The surface the binder covers on SdhE, the FAD assembly factor from Acidisoma, is a strongly basic stretch of helix with a phenylalanine set among its arginines, continued by a loop that carries a histidine. A second helix adds a few acidic residues at the edge. SdhE helps attach the FAD cofactor to succinate dehydrogenase. The binder is a 65-residue minibinder that meets this surface with two helices. Everything said here about structure or binding is computed from models, and none of it has been tested at the bench.

Target sequence: MSDSVPDLDQRRRRLLFRATHRGTHELDLLIGGFVSSRLHAFTTDELTEIERLLELPEPDLAEWLTRRQAVPPALDHPLLQAMIAAGGK

Starting binder sequence: VAAASSSSYARRIVRIIRDYRRYTGSNDDEEFDELIDWLERNGPGARRYIRRHYPALRRFWRSLQ

Here is the predicted structure of the unmutated complex.
Amino acid sequence: MSDSVPDLDQRRRRLLFRATHRGTHELDLLIGGFVSSRLHAFTTDELTEIERLLELPEPDLAEWLTRRQAVPPALDHPLLQAMIAAGGK
Amino acid sequence: VAAASSSSYARRIVRIIRDYRRYTGSNDDEEFDELIDWLERNGPGARRYIRRHYPALRRFWRSLQ
Repeated sequence: MSDSVPDLDQRRRRLLFRATHRGTHELDLLIGGFVSSRLHAFTTDELTEIERLLELPEPDLAEWLTRRQAVPPALDHPLLQAMIAAGGK
Repeated sequence: VAAASSSSYARRIVRIIRDYRRYTGSNDDEEFDELIDWLERNGPGARRYIRRHYPALRRFWRSLQ
């Protein structure tokens, strides 16, 4: 099989990089796995939402994705909940 | 980058730059600046190191194939 990103546009390539370079092994796997598996299928609106989610503070993302804290209602997004659900298993 | 700090931090930044080039497939300065902006937003230590070593990091970026 060829490399995973050869025909993606630059926006999706940047997103994949950011999702897989979080700074901790656990977040690299959780966030990177979710993004890589859906990257080709994200709509433009979903790309915008994921870009916003990846700008949230790393310690907060770690607490939410490992389910040590609930996501505050003001920051809750369907894609964030989907990411948490994908990592729960 | 022999002039860079001997800390694991310097090695991490060099690895990140090399990976970014591989992921984006780009060799232009616009993409490098995008990476730098992202790194500076995601850590105060990264911002200080990058500002101190920016010319060397840009030369490294431009040297990648």

In the starting model, I16, L35 and W38 of the binder lie against target F17, and W38 also covers target R18. Y20 rests on target R14 and F17, while Y23 covers target L16, F17 and H21 and makes a backbone H-bond to R13. Around this greasy patch sit the charges: D19 H-bonds to target H21, E31 forms a salt bridge with R14, and E34 forms one with R18. Binder R41 pairs with target E55 but also sits near the like charge of target R18. This design is the first baseline.

The first candidate carries two changes on helix 1, I to D at position 16 and Y to I at position 23. I16 touches target F17, and Y23 has the broader set of contacts described above. Under this double variant, interaction with the target is predicted to be strongly favoured. D16 still lies against F17, and I23 now packs against target R13, L16 and F17, without the backbone H-bond or the H21 contact. A negative charge at 16 probably suits such an arginine-rich surface, though the two changes can't be told apart. Both carry forward into the new baseline.

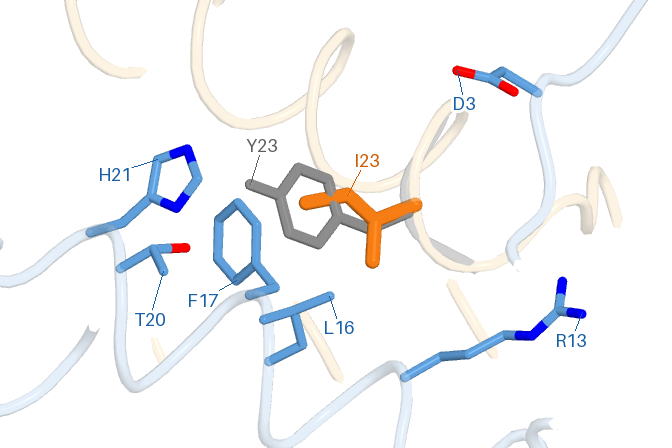
Y to I at position 23, with the old side chain in gray, the new one in orange and target residues D3, R13, L16, F17, T20 and H21 in blue. The close-ups each come from a single predicted structure, whose polar contacts are dashed; only those that persist from model to model count as bonds in the text.

The next candidate has Y to F at position 20 and E to I at position 31. Y20 sits on target R14 and F17, and E31 holds a salt bridge with R14. With both changes in place, the binder is predicted to underperform the baseline by a wide margin. The model doesn't settle on a trustworthy placement, so no new contacts can be read. Isoleucine has no charge to offer R14, which may be part of the loss. The baseline stays as it was.

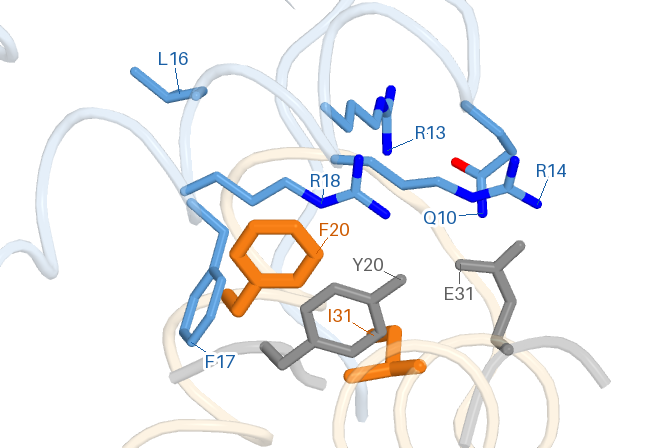
Y to F at position 20 and E to I at position 31, laid onto the earlier design's pose, near target Q10, R13, R14, L16, F17 and R18.

Another candidate changes T to S at position 24, near the end of helix 1, and L to V at position 35 on helix 2. T24 only grazes target Q10 and R13, while L35 packs against F17. The pair is predicted to make binding weaker. S24 and V35 keep the same neighbours, D16 now also reaches target H21, and I23 loses L16. The shorter valine may fill the space beside F17 less well, but the contact changes are small and don't settle the matter. The baseline is kept.

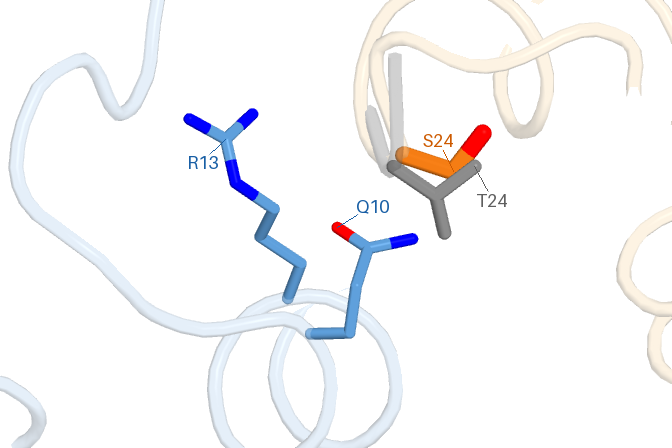
T to S at position 24, beside target Q10 and R13.

Next come D to G at position 19 and E to Q at position 31. D19 packs against target F17 and H21 and H-bonds to H21, and E31 has its salt bridge with R14. The double mutation is predicted to compromise affinity for the target severely. G19 has only a faint touch on F17, and Q31 is barely in reach of R14. E34 also loses its salt bridge with R18, although W38 gains contact with target R22. Removing two negative charges from a binder that faces arginines is a likely cause. Neither change is kept.

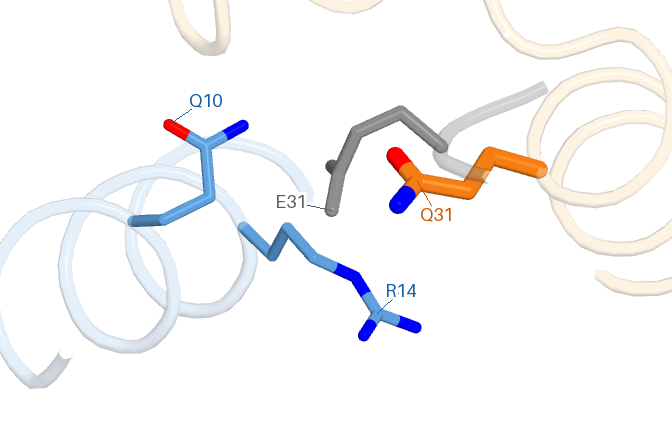
E to Q at position 31, beside target Q10 and R14.

The following candidate has E to A at position 34 and Q to H at position 65. E34 packs against target R14 and forms a salt bridge with R18, whereas Q65, in the C-terminal loop, has no lasting contact with the target. When the two were modeled together, the complex was predicted to be destabilized. A34 has no steady partner, and H65 is as remote as Q65 was. The lost salt bridge is the likelier reason, since position 65 is away from the target before and after. The baseline doesn't move.

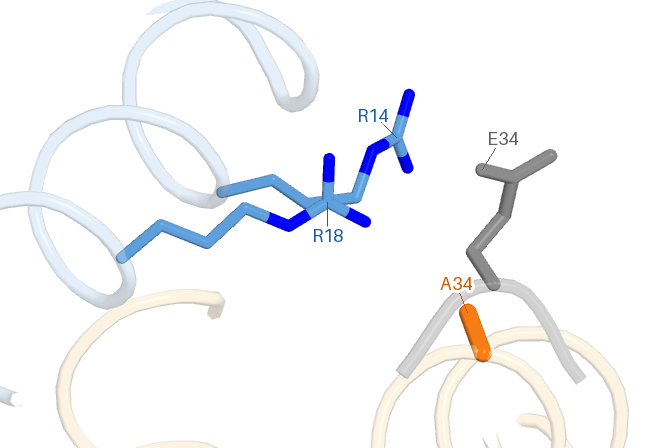
E to A at position 34, beside target R14 and R18.

Helix 1 is altered twice in the next candidate, with D to T at position 16 and R to S at position 22. D16 lies against target F17, and binder R22 has no steady contact. Under this variant, interaction with the target is predicted to be strongly disfavoured. T16 still packs against F17 and S22 touches nothing, so the listed contacts don't explain the drop. The missing negative charge at 16 is one possibility. D16 and R22 remain in the baseline.

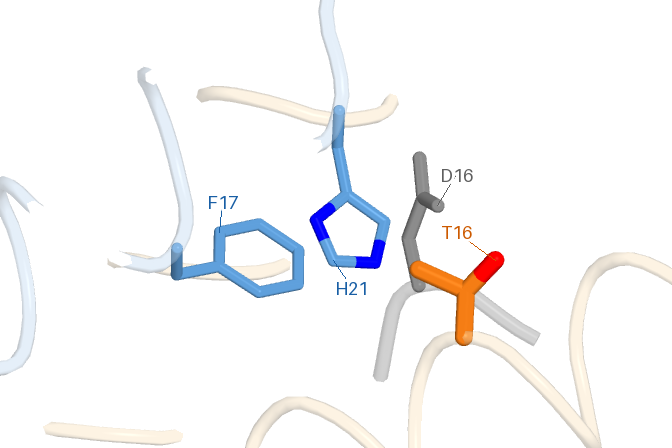
D to T at position 16, beside target F17 and H21.

A further candidate puts I back at position 16 in place of D, and changes I to V at position 23. D16 is against target F17, and I23 covers R13, L16 and F17. The binder with both changes is predicted to fall far short of the baseline. Its placement on the target is too uncertain for contacts to be read. Losing the acid at 16 may again matter, but valine at 23 is also smaller, and the pair can't be separated. The baseline is unchanged.

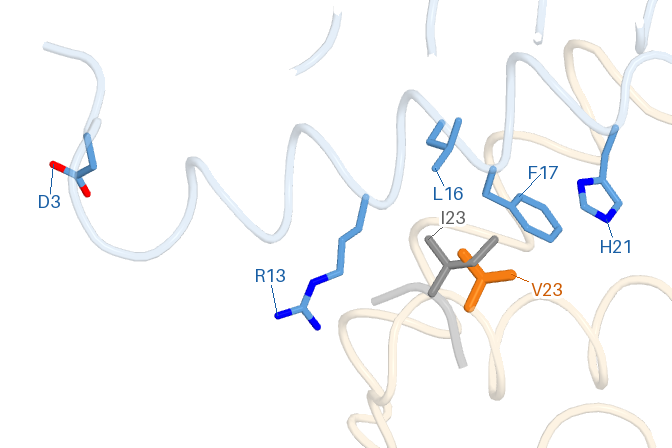
I to V at position 23, near target D3, R13, L16, F17 and H21.

Next, D to S at position 16 is joined by T to E at position 24. D16 packs against target F17, and T24 skims Q10 and R13. Together they are predicted to make binding much weaker. S16 only brushes F17 and H21, and E24 gains an H-bond to target Q10. The whole pose shifts, with the side chain of binder R12 now H-bonding to the backbone of target R22, while I23 loses L16. The new polar contacts seem not to repay what the shift costs. The baseline keeps D16 and T24.

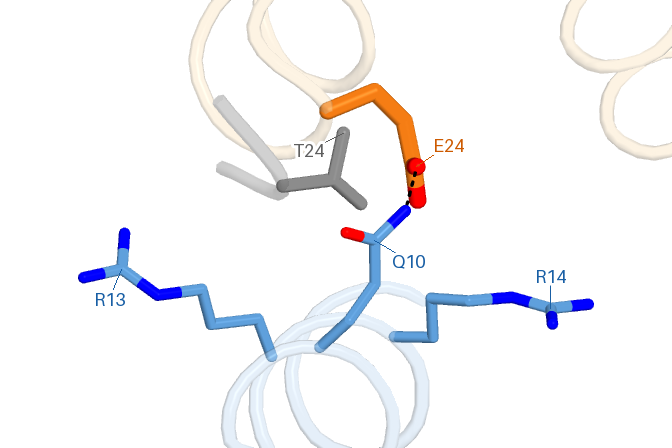
T to E at position 24, beside target Q10, R13 and R14.

This candidate combines D to V at position 19 with E to N at position 34. D19 H-bonds to target H21 and packs against it and F17, while E34 packs against R14 and bridges to R18. The double mutation is predicted to compromise affinity badly. The modelled pose is not reliable enough to show what V19 and N34 touch. Both replacements are uncharged, so a weaker match to the basic surface is a fair guess. The baseline holds.

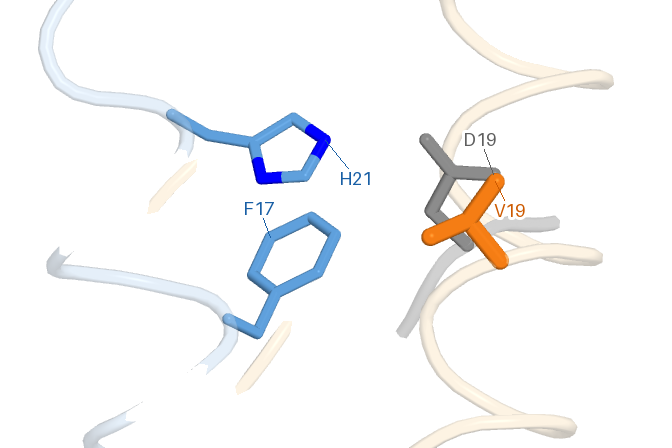
D to V at position 19, beside target F17 and H21.

The next candidate has E to L at position 31 and Q to M at position 65. E31 is in a salt bridge with target R14, and Q65 is out of contact. When this pair was modeled, the complex was predicted to be greatly destabilized. L31 makes only a glancing touch on Q10, and M65 touches nothing. E34 swings its salt bridge from R18 to R14, leaving R18 without that partner. One acid is probably too few for two arginines. E31 and Q65 stay.

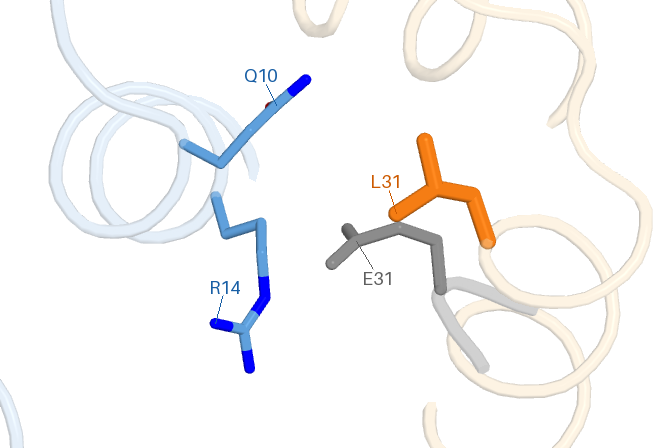
E to L at position 31, beside target Q10 and R14.

Two greasy positions change in the following candidate, I to L at position 23 and W to L at position 38. I23 packs against target R13, L16 and F17, and W38 lies over R18. Under this variant, interaction with the target is predicted to be strongly disfavoured. No dependable pose emerges, so the new contacts are unknown. Leucine lacks the broad aromatic face that tryptophan offers an arginine, which may contribute. The baseline retains I23 and W38.

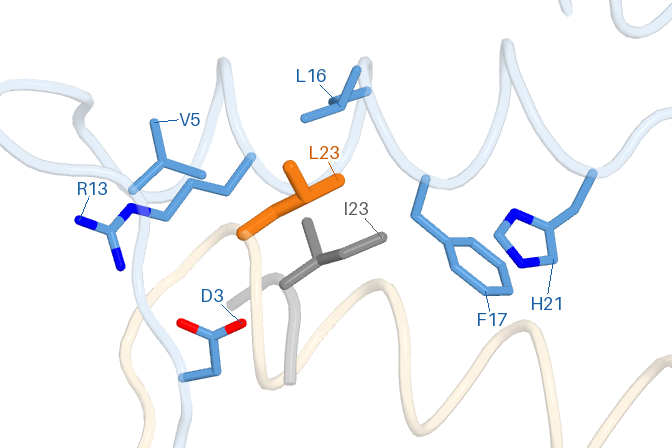
I to L at position 23, laid onto the earlier design's pose, near target D3, V5, R13, L16, F17 and H21.

Next are Y to F at position 20 and G to P at position 25, in the loop after helix 1. Y20 packs against target R14 and F17, and G25 lightly touches R13. With both in place, the binder is predicted to underperform the baseline. F20 keeps F17 but loses R14, and P25 grazes Q10 and R14. Nearby, D16 trades F17 for H21, and I23 gains R14 and a backbone H-bond to Q10 but loses L16. The missing tyrosine hydroxyl or the stiff proline could be behind this. Neither is carried forward.

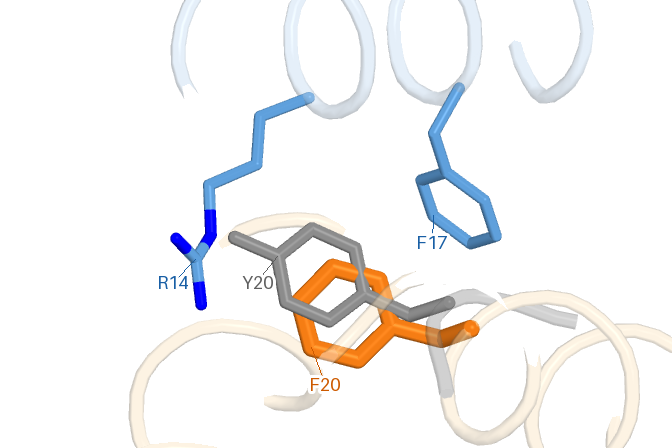
Y to F at position 20, beside target R14 and F17.

At the end of helix 2, another candidate changes N to Q at position 42 and G to K at position 43. Neither N42 nor G43 has a steady contact with the target. The pair is predicted to make binding stronger. Q42 now lightly touches target H21, R22 and E58, while K43 still reaches nothing. The longer polar side chain of Q42 may help at this edge, though such faint contacts are thin evidence. Both changes join the baseline.

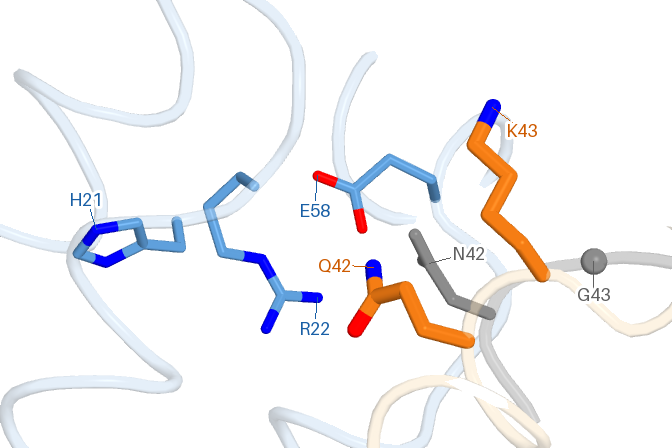
N to Q at position 42 and G to K at position 43, near target H21, R22 and E58.

The next candidate brings L to A at position 35 and W to D at position 38. L35 packs against target F17, and W38 covers R18 and E55. This double mutation is predicted to compromise affinity for the target heavily. The model gives no firm placement for A35 or D38. Two large greasy side chains are gone at once, which probably leaves this part of helix 2 with little to cover the target. The baseline keeps L35 and W38.

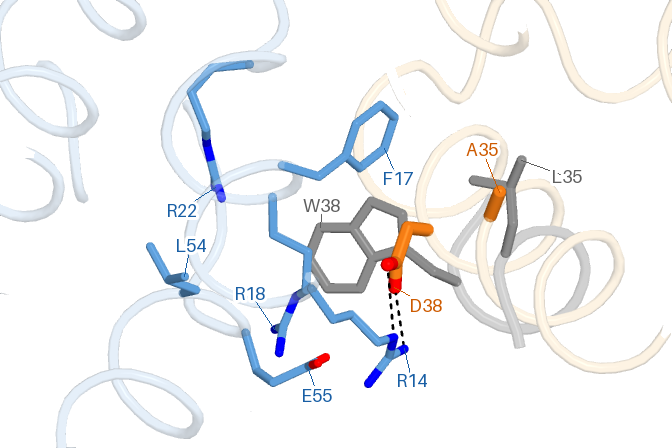
W to D at position 38 and L to A at position 35, near target R14, F17, R18, R22, L54 and E55.

W to D at position 38 appears again, now beside T to L at position 24. T24 makes a backbone H-bond to target R13, and W38 packs against R18 and E55. When the pair was modeled, the complex was predicted to be strongly destabilized. L24 keeps the backbone H-bond and packs against R13, and D38 gains a salt bridge with R18. But E34 loses both R14 and its own bridge to R18. The new charge pair may simply replace the old one, at the cost of tryptophan's bulk. The baseline stands.

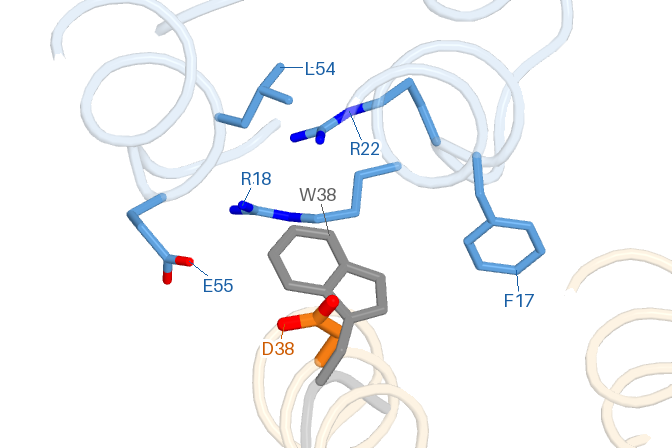
W to D at position 38, near target F17, R18, R22, L54 and E55.

The following candidate has D to H at position 16 and Y to L at position 20. D16 lies against target F17, and Y20 against R14 and F17. Under this variant, interaction with the target is predicted to be strongly disfavoured. H16 moves to target H21, and L20 keeps only F17. I23 loses R13, T24 loses its backbone H-bond to R13, and E34 loses R14. Swapping an acid for a histidine probably suits this basic surface poorly. D16 and Y20 remain.

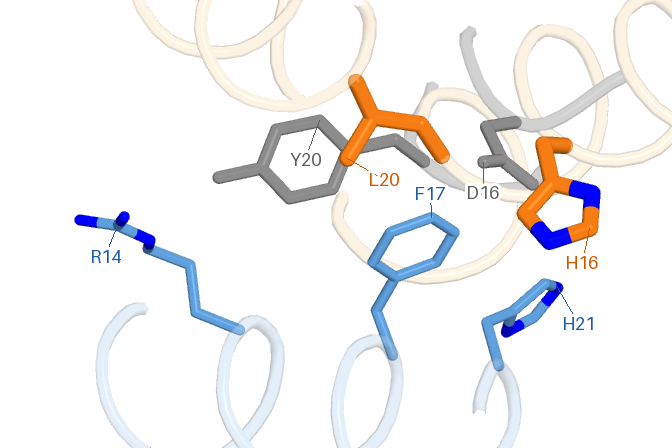
D to H at position 16 and Y to L at position 20, near target R14, F17 and H21.

Next come D to N at position 19 and I to V at position 23. D19 H-bonds to target H21 and packs against it, and I23 covers R13, L16 and F17. The binder with both is predicted to underperform the baseline by a large margin. N19 keeps the H-bond, and V23 keeps all three neighbours, while E34 loses its packing on R14. These modest shifts hardly account for so large a drop, though asparagine does lack aspartate's charge. The baseline is unaltered.

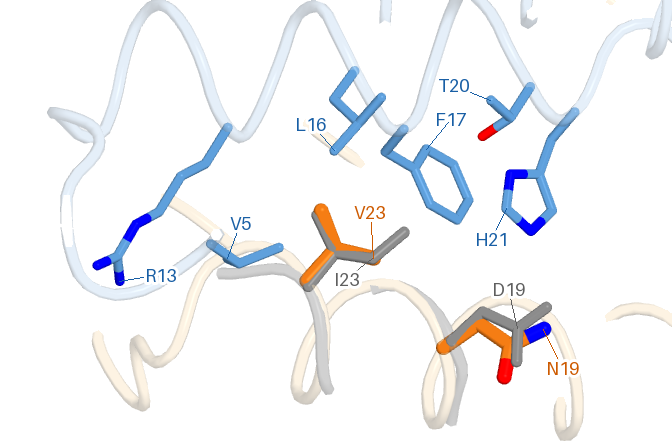
I to V at position 23 and D to N at position 19, near target V5, R13, L16, F17, T20 and H21.

One more candidate puts Y back at position 23 in place of I, together with W to D at position 38. I23 packs against target R13, L16 and F17, and W38 against R18 and E55. The pair is predicted to make binding weaker. Y23 covers L16, F17 and H21 but not R13, and D38 scarcely meets R18. D16 loses F17, and E34 loses both R14 and its salt bridge with R18. Tryptophan's lost bulk may matter here, but the effect of Y23 can't be separated from it. Neither change is adopted.

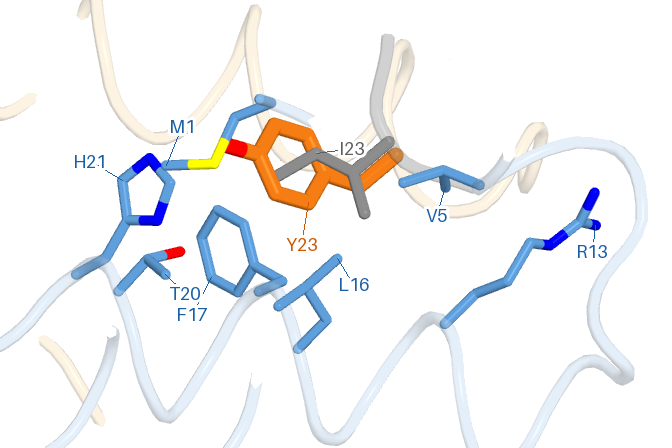
I to Y at position 23, near target M1, V5, R13, L16, F17, T20 and H21.

The overall best is therefore the baseline with D16, I23, Q42 and K43, predicted to bind far better than the starting design.

Final binder sequence: VAAASSSSYARRIVRDIRDYRRITGSNDDEEFDELIDWLERQKPGARRYIRRHYPALRRFWRSLQ

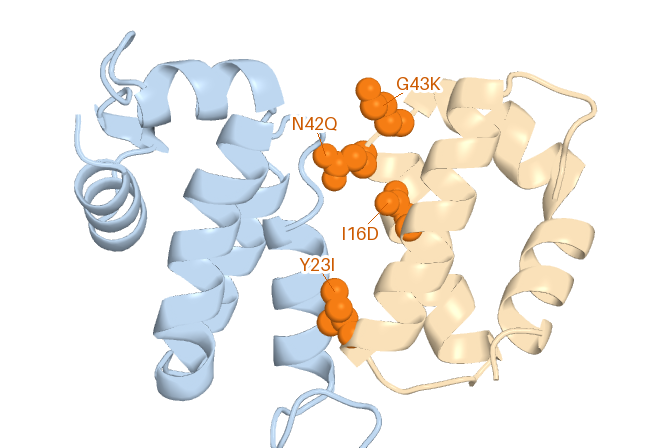
The whole final complex, with the target in pale blue, the binder in pale orange and the side chains that differ from the start as orange spheres.

What this target wants, as far as the predictions go, is a greasy core ringed by acids. The core sits around target F17. I23 and L35 serve it best as they are, since every replacement at either position came in a weaker candidate, even the close relatives V and L at 23 and V at 35. Y20 spans F17 and R14, so an aromatic side chain with a polar end looks favoured there. W38 covers R18 and E55, and neither L nor D replaced it without a predicted loss, even when D formed a salt bridge of its own.

Around that core, the predictions favor acids at four places: D16 beside F17, D19 at H21, E31 at R14 and E34 at R18. Uncharged replacements at any of them, or histidine at 16, came with predicted losses, most of them large. These changes always arrived in pairs, so the share owed to each position stays uncertain. The clearest hint is at 34, where the partner change lay far from the target. T24 is best left alone, since S, E and L all appeared in weaker candidates. At the rim, Q42 with K43 is a modest predicted gain whose cause is unclear. The things to avoid are stripping acids from the face that meets the arginines, shrinking the side chains around F17, and giving up the tryptophan at 38 for a charge.